# Mutating a nanobody against UPF0235 protein KGY41_05715

## The starting design

The target was UPF0235 protein KGY41_05715 from Desulfovermiculus, and the binder was a nanobody. All structures and outcomes here were computed, not measured.

Target sequence: MYKADQCIQPQSQGCQIRIWVQPGAKKTELAGLYQGCIKVRLKAPPVDNKANRELVAFLAHTLGLKPRHIRLTSGQNSRKKIFHIQMDAQPDVSSLRRALCP

Starting nanobody: QVQLQESGGGLVQAGGSLRLSCAASERASSSAIFGWFRQAPGREREFLAQITWRGDVKYYAESVKDRTTISRDNAKNTVYLEMNNLNADDTGIYFCAASKRYVSFFSNEFDYWGQGTQVTVSS

This is the structural model for those sequences.
């Protein structure tokens, strides 16, 4: 049994999300859940700043956010990455999970 | 250009609920952001809620999040606002707004506005 919000943790001014990167894809896209993370297929290898910027841009577009509000906090050179999303309002966790785990 | 038309305003008893609709004149693009604001007399427009058309992601003002729901109906090209447990401080003109850019909590960052619908809460 999986709890929907283990990979998304709400905070007073946004949330934290856990991402698992599958590199070598033809396009960057959401790919469900994997090992307690939101899985993202990524064109670039997950080990450089270009890949991290590509992932930030993808998340920002998916959530309707400005890229500067999405910050990598862990996993700069790892497949498992943790991002902080800074917001002035409360996101609805159920709606975030549906947007990130179609 | 997107044109927005609010409906569902009127007189509501304290403790009651409002249920507003906002019809968009054309099918929303996948990047559109729709929101609800309100304005009491002599006050600035106050952000209430917004929803992304892509992904159905919802954001709420902290002050109203526990009694407010935003939703949409893709087929009807319509966005809804429901707010419960109303009191006199909820009286004002309620506006639907849209943006093609980003989620925002400031009225000057929304590109399109409806005419507004009056909600009056009586005690």

Residues are numbered sequentially along each chain, not by an antibody scheme.

The nanobody sat across target helices and their neighbouring loops. In CDR2, Lys58 formed a backbone-to-backbone hydrogen bond with target Asp92, while Tyr59 hydrogen-bonded to the backbone of target Leu63 and lay against Leu65, Met87 and Pro91. Framework residues Tyr60, Glu62 and Lys65 gathered around target Gln90. From CDR3, Tyr102 and Val103 met the target's Gly64 to Pro67 stretch, and Phe105 covered its Met87 to Ala89.

Each mutant was made from, and compared with, the best design so far, called the incumbent.

## R54H

Arg54 in CDR2 only grazed target His61 and Thr62. Histidine was predicted to be tolerated, with no real change, and the starting design stayed. The new ring grazed the same pair.

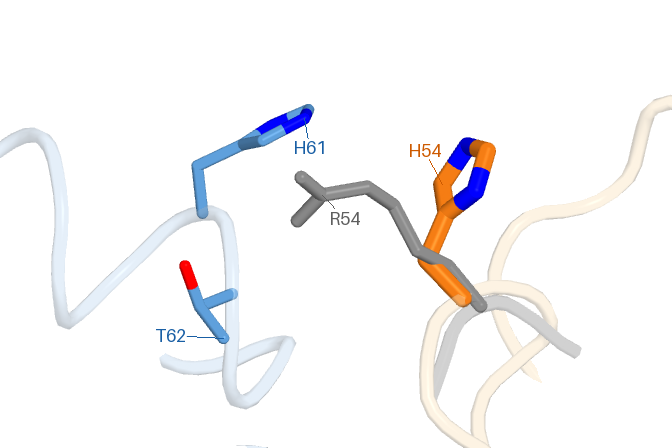
R54H beside target His61 and Thr62, with the old side chain gray, the new one orange and target residues blue. In every panel, a dashed line is a polar contact in that particular model; only those that persist from model to model count as bonds in the text.

## T52Y and V57I

In CDR2, Thr52 had marginal contact with target Leu63 and Gly64, as did Val57 with a patch including target Leu63, Leu96 and Ala99. The double mutant outperformed the starting design in silico and became the incumbent.

Tyr52 hydrogen-bonded to the backbone of target His61 and rested on Leu63 and Gly64, while Ile57 settled against target Leu63, Leu96 and Ala99. The larger side chains probably closed gaps, though their contributions cannot be separated.

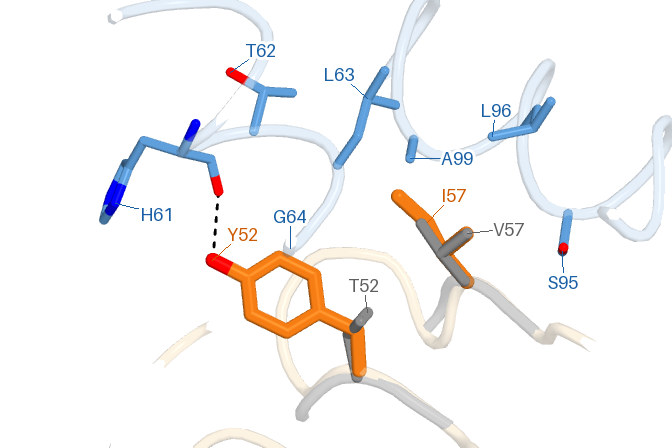
T52Y and V57I with target His61, Leu63, Gly64, Leu96 and Ala99.

## Y52Q

Glutamine replaced Tyr52, which bonded to the backbone of target His61. Predicted binding was far weaker, and the mutant was dropped. It could not be placed reliably on the target. Glutamine can form hydrogen bonds but may lack the reach and flat surface of tyrosine.

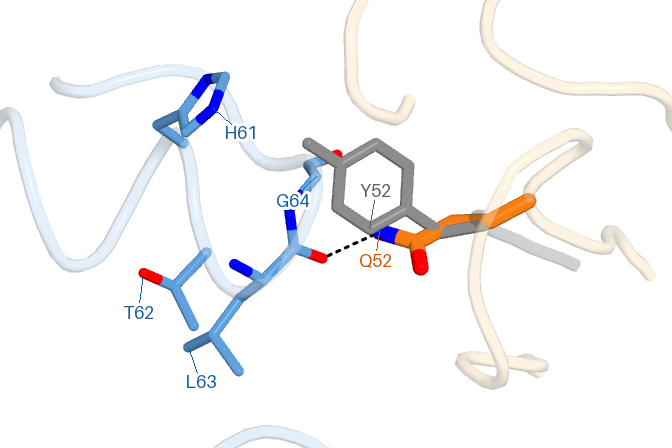
Y52Q beside target His61 through Gly64.

## G55Y, Y59Q and V103D

Binder Gly55 skimmed target Ser95 and Ala99, Tyr59 bonded to the target's Leu63 backbone, and Val103 leaned on target Leu65. Changing all three was predicted to be severely damaging, so the incumbent stood. No dependable pose emerged. Polar groups facing a nonpolar surface are a plausible cause, but no single mutation can be blamed.

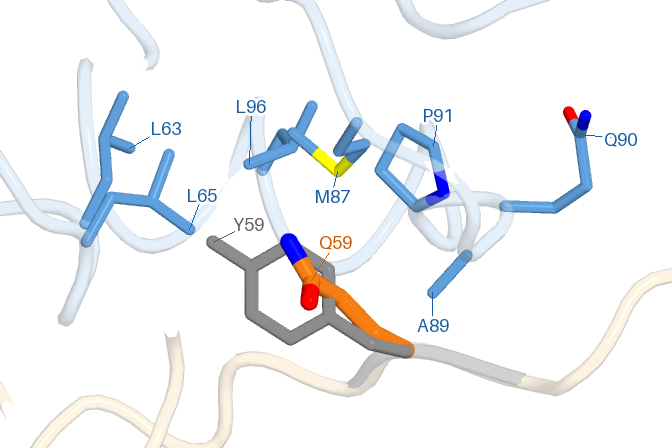
Y59Q, laid onto the incumbent's pose, among target Leu63, Leu65, Met87 and Pro91.

## G55N

Gly55, at the fringe of target Ser95 and Ala99, became asparagine. The predicted effect was strongly positive, and this mutant took over as incumbent. Asn55 hydrogen-bonded to the backbone of target Thr62 and nestled against Ala99. A short amide apparently reached a backbone group that glycine, with no side chain, could not.

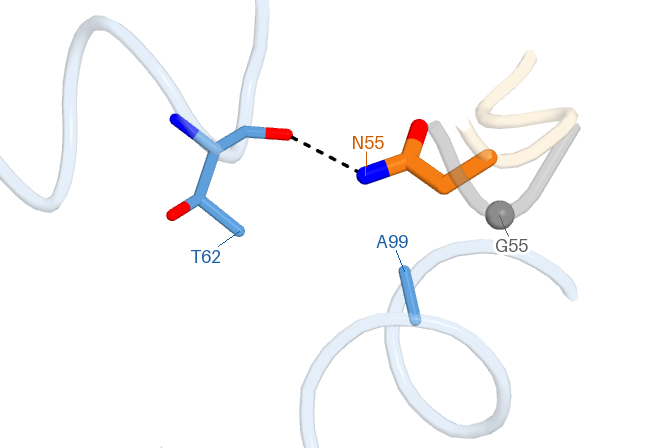
G55N with target Thr62 and Ala99.

## Y52T, D56G and S99I

Tyr52 held the target's His61 backbone, Asp56 in CDR2 brushed target Ser95 and Arg98, and Ser99 in CDR3 had no steady partner. The triple mutant underperformed badly in silico and was discarded.

Thr52 lacked the hydrogen bond and scarcely reached target Leu63, Gly56 only brushed target Ser95, and Ile99 found no lasting contact. Losing the tyrosine probably contributed, although the mutations were not separated here.

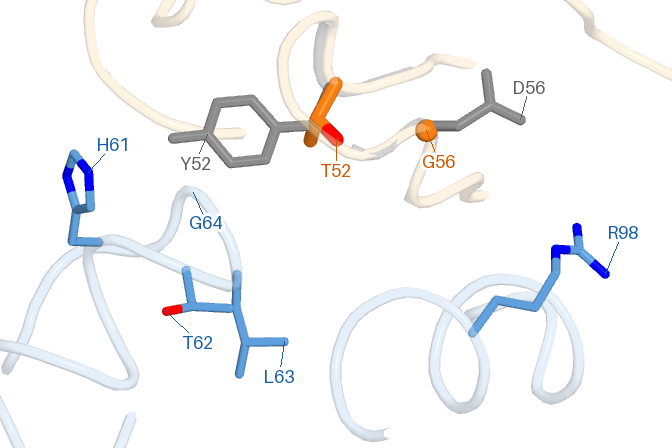
Y52T and D56G with target His61 through Gly64 and Arg98.

## D56G

Next, Asp56 alone became glycine, removing its light contact with target Arg98. Predicted binding was much weaker, and aspartate stayed. Gly56 still grazed target Ser95. Such faint contacts explain little, though in this background the acid may have offset the like charges of binder Lys58 and target Arg98.

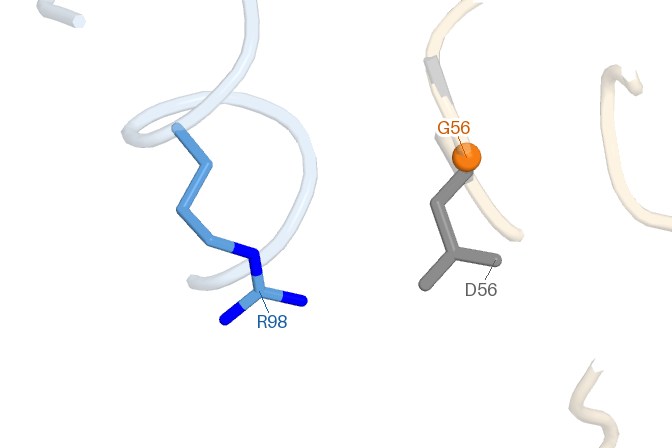
D56G near target Arg98.

## F105V and F106L

In CDR3, Phe105 lay on target Met87 and Ala89, and Phe106 just reached target Asp88. The pair of mutations was predicted to diminish binding sharply and was not kept.

Val105 retained target Met87 and Leu106 picked up target Ala89, but binder Tyr52 lost its hydrogen bond and its contact with target Leu63. The smaller side chains may have shifted the whole nanobody, loosening CDR2.

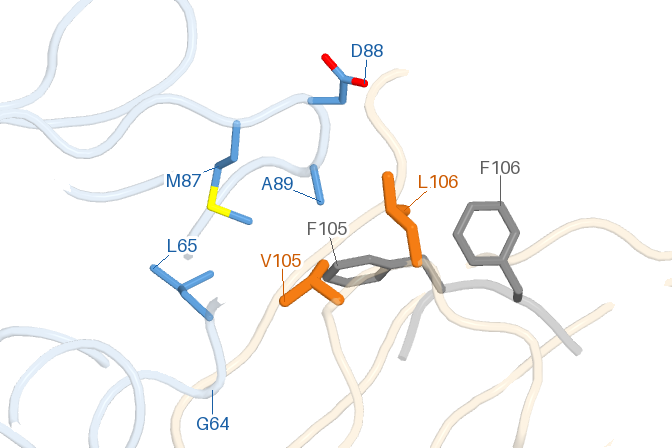
F105V and F106L near target Met87, Asp88 and Ala89, with the old binder laid onto the new pose.

## I57W and K58Y

Ile57 sat against target Leu63, Leu96 and Ala99, while Lys58 made backbone hydrogen bonds to target Asp92 and Ser95, close to Arg98. The predicted effect was strongly negative, leaving the incumbent in place. No convincing complex formed. Tryptophan may have been too bulky, outweighing any relief from removing the lysine's charge, but neither mutation was tried alone.

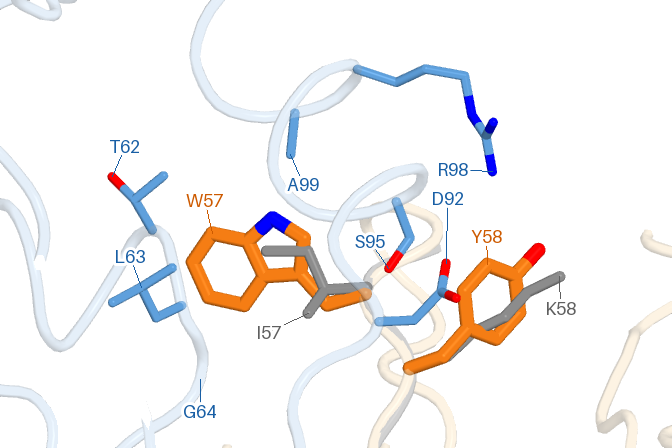
I57W and K58Y, laid onto the incumbent's pose, with target Leu63, Asp92, Ser95, Arg98 and Ala99.

## I33T and Y52N

Ile33 in CDR1 hardly touched target Gly64, whereas Tyr52 engaged target His61, Leu63 and Gly64. This mutant greatly underperformed in silico and was set aside. Its placement was uncertain. Loss of the tyrosine is the likelier cause, given the other substitutions at binder position 52.

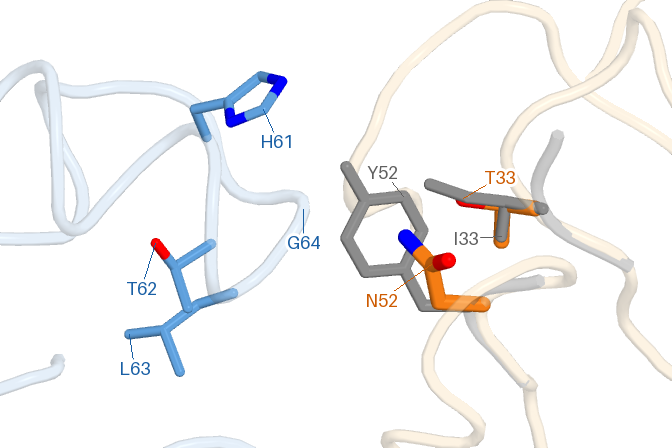
I33T and Y52N, laid onto the incumbent's pose, beside target His61 through Gly64.

## N55Q

Asn55, bonded to the backbone of target Thr62, was lengthened by one methylene group. The mutation was predicted to be highly damaging, and asparagine remained. No reliable pose was found, suggesting that the amide had to sit at a particular distance from the binder's backbone.

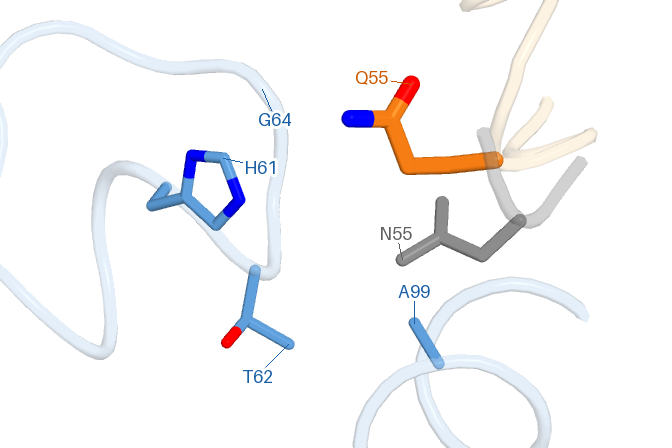
N55Q with target His61, Thr62, Gly64 and Ala99.

## I33S

Ile33, with its glancing contact to target Gly64, became serine. Predicted binding was stronger, making this the new incumbent. Ser33 had no steady target contact, and a salt bridge from binder Glu109 to target Lys66 disappeared, as did some packing on target Leu65. The contacts do not explain the gain.

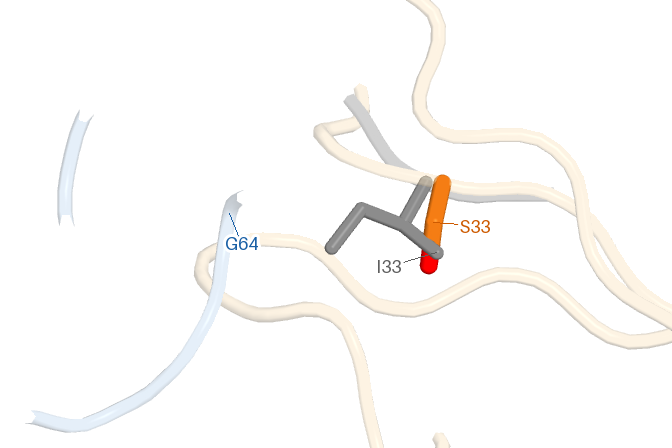
I33S near target Gly64.

## A28L, D56G and Y102G

Ala28 in CDR1 made no lasting contact, Asp56 brushed target Ser95 and Arg98, and Tyr102 rested on target Lys66. The combination was predicted to be advantageous, and all three mutations were carried forward.

Leu28 had no steady partner, and Gly56 and Gly102 only grazed target Ser95 and Gly64, respectively. However, binder Tyr59 regained target Leu65, and binder Glu62 bonded to target Gln90, perhaps because the nanobody settled differently. D56G alone had been predicted to be very damaging, so its effect seems to depend on the surrounding sequence.

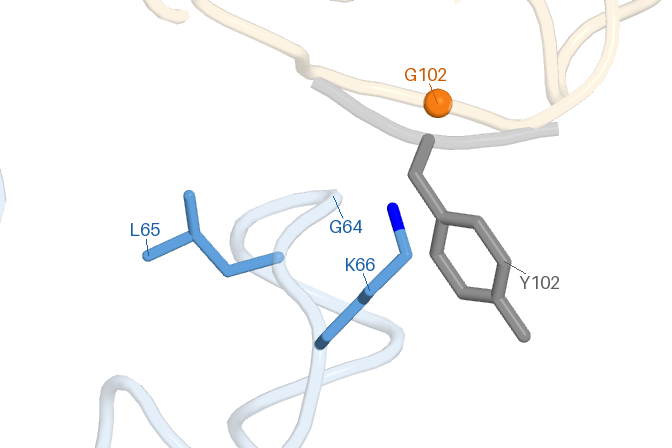
Y102G beside target Gly64, Leu65 and Lys66.

## I57Y

Tyrosine replaced Ile57 on the patch of target Leu63, Leu96 and Ala99. The mutation was predicted to diminish binding greatly and was rejected. Tyr57 lay on target Thr62 and Ala99, leaving both leucines, and binder Lys58 lost its backbone bond to target Asp92. The ring was probably too large and displaced its neighbours.

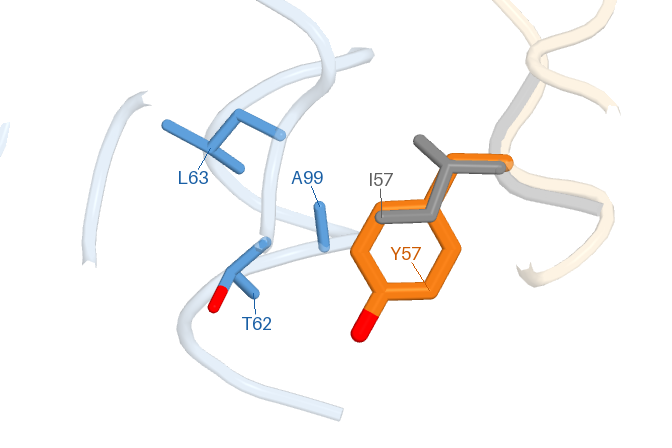
I57Y with target Thr62, Leu63 and Ala99, with the old binder laid onto the new pose.

## V103A

Val103 in CDR3 shared a backbone hydrogen bond with target Gly64 and pressed against Gly64 and Leu65. The alanine mutant underperformed in silico, so valine stayed. Ala103 kept the bond but lost the packing, which suggests that valine's branched side chain contributed in its own right.

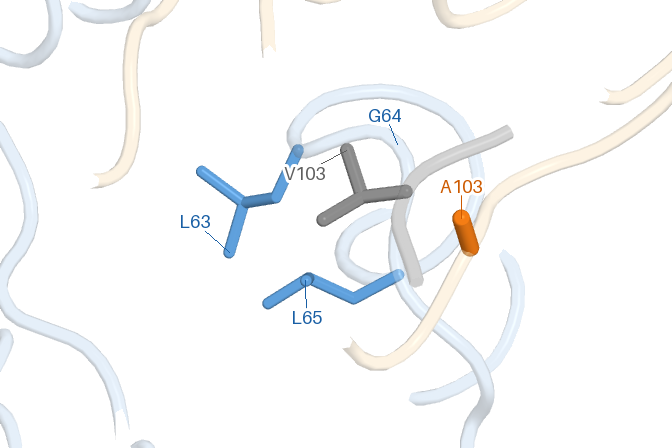
V103A beside target Leu63, Gly64 and Leu65.

## I57K

Ile57, still against target Leu63, Leu96 and Ala99, became lysine. Predicted binding was far weaker, and the incumbent held. The mutant had no trustworthy pose, plausibly because burying a charge against leucines is costly.

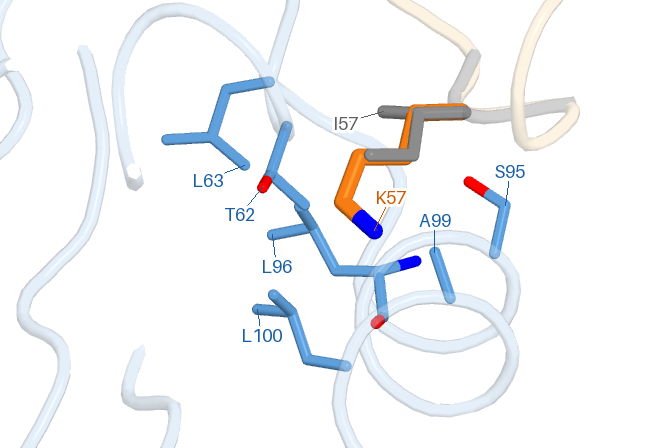
I57K, laid onto the incumbent's pose, among target Leu63, Leu96, Ala99 and Leu100.

## Y59F, G102Y and V103Y

Tyr59 bonded to the target's Leu63 backbone, Gly102 skimmed target Gly64, and Val103 contacted target Gly64 and Leu65. The predicted effect was strongly negative, and none of the three mutations was kept.

Phe59 still lay on target Met87 and Pro91 but, lacking a hydroxyl, lost the hydrogen bond. Tyr102 met target Leu65 and Lys66, and Tyr103 preserved valine's contacts. The missing bond is a likely cause, although crowding in CDR3 cannot be excluded.

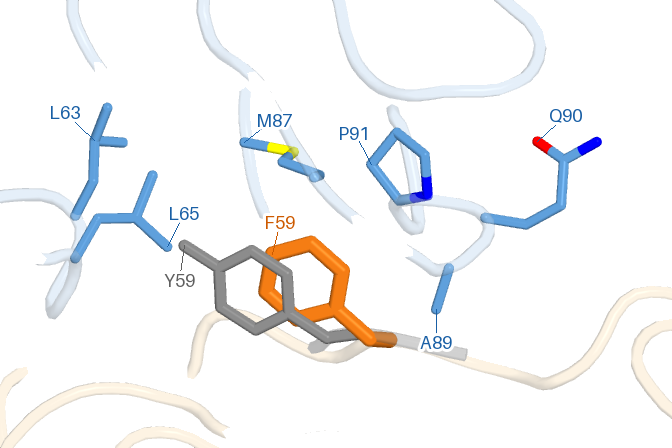
Y59F with target Leu63, Leu65, Met87 and Pro91.

## The final design

The best design carried A28L, I33S, T52Y, G55N, D56G, V57I and Y102G, and its predicted binding was far stronger than that of the starting nanobody.

Final sequence: QVQLQESGGGLVQAGGSLRLSCAASERLSSSASFGWFRQAPGREREFLAQIYWRNGIKYYAESVKDRTTISRDNAKNTVYLEMNNLNADDTGIYFCAASKRGVSFFSNEFDYWGQGTQVTVSS

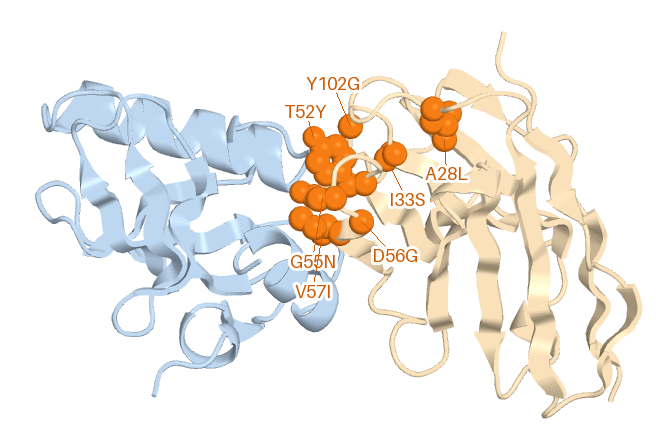
The final complex, with the target pale blue, the binder pale orange and side chains that differ from the start as orange spheres.

## What this target wants from a binder

The predictions favor hydrogen bonds to the target's backbone from His61 to Gly64, supplied in order by binder Tyr52, Asn55, Tyr59 and the backbone of Val103. Reach appears to matter, with tyrosines preferred at 52 and 59 and a short amide at 55.

Around these bonds, they favor well-fitted nonpolar side chains: isoleucine at 57 for target Leu63, Leu96 and Ala99, valine at 103 for target Leu65, and probably phenylalanine at 105 for target Met87 and Ala89. Backbone bonds from binder Lys58 and Tyr60 to target Asp92 and Gln90 complete the core of the modelled interface.

They disfavor smaller residues at binder position 52, a longer amide at 55, aromatic bulk or positive charge at 57, and trimming Val103. Positions 33 and 56 changed predicted binding despite little contact, so mutations there are best judged in the sequence that will carry them.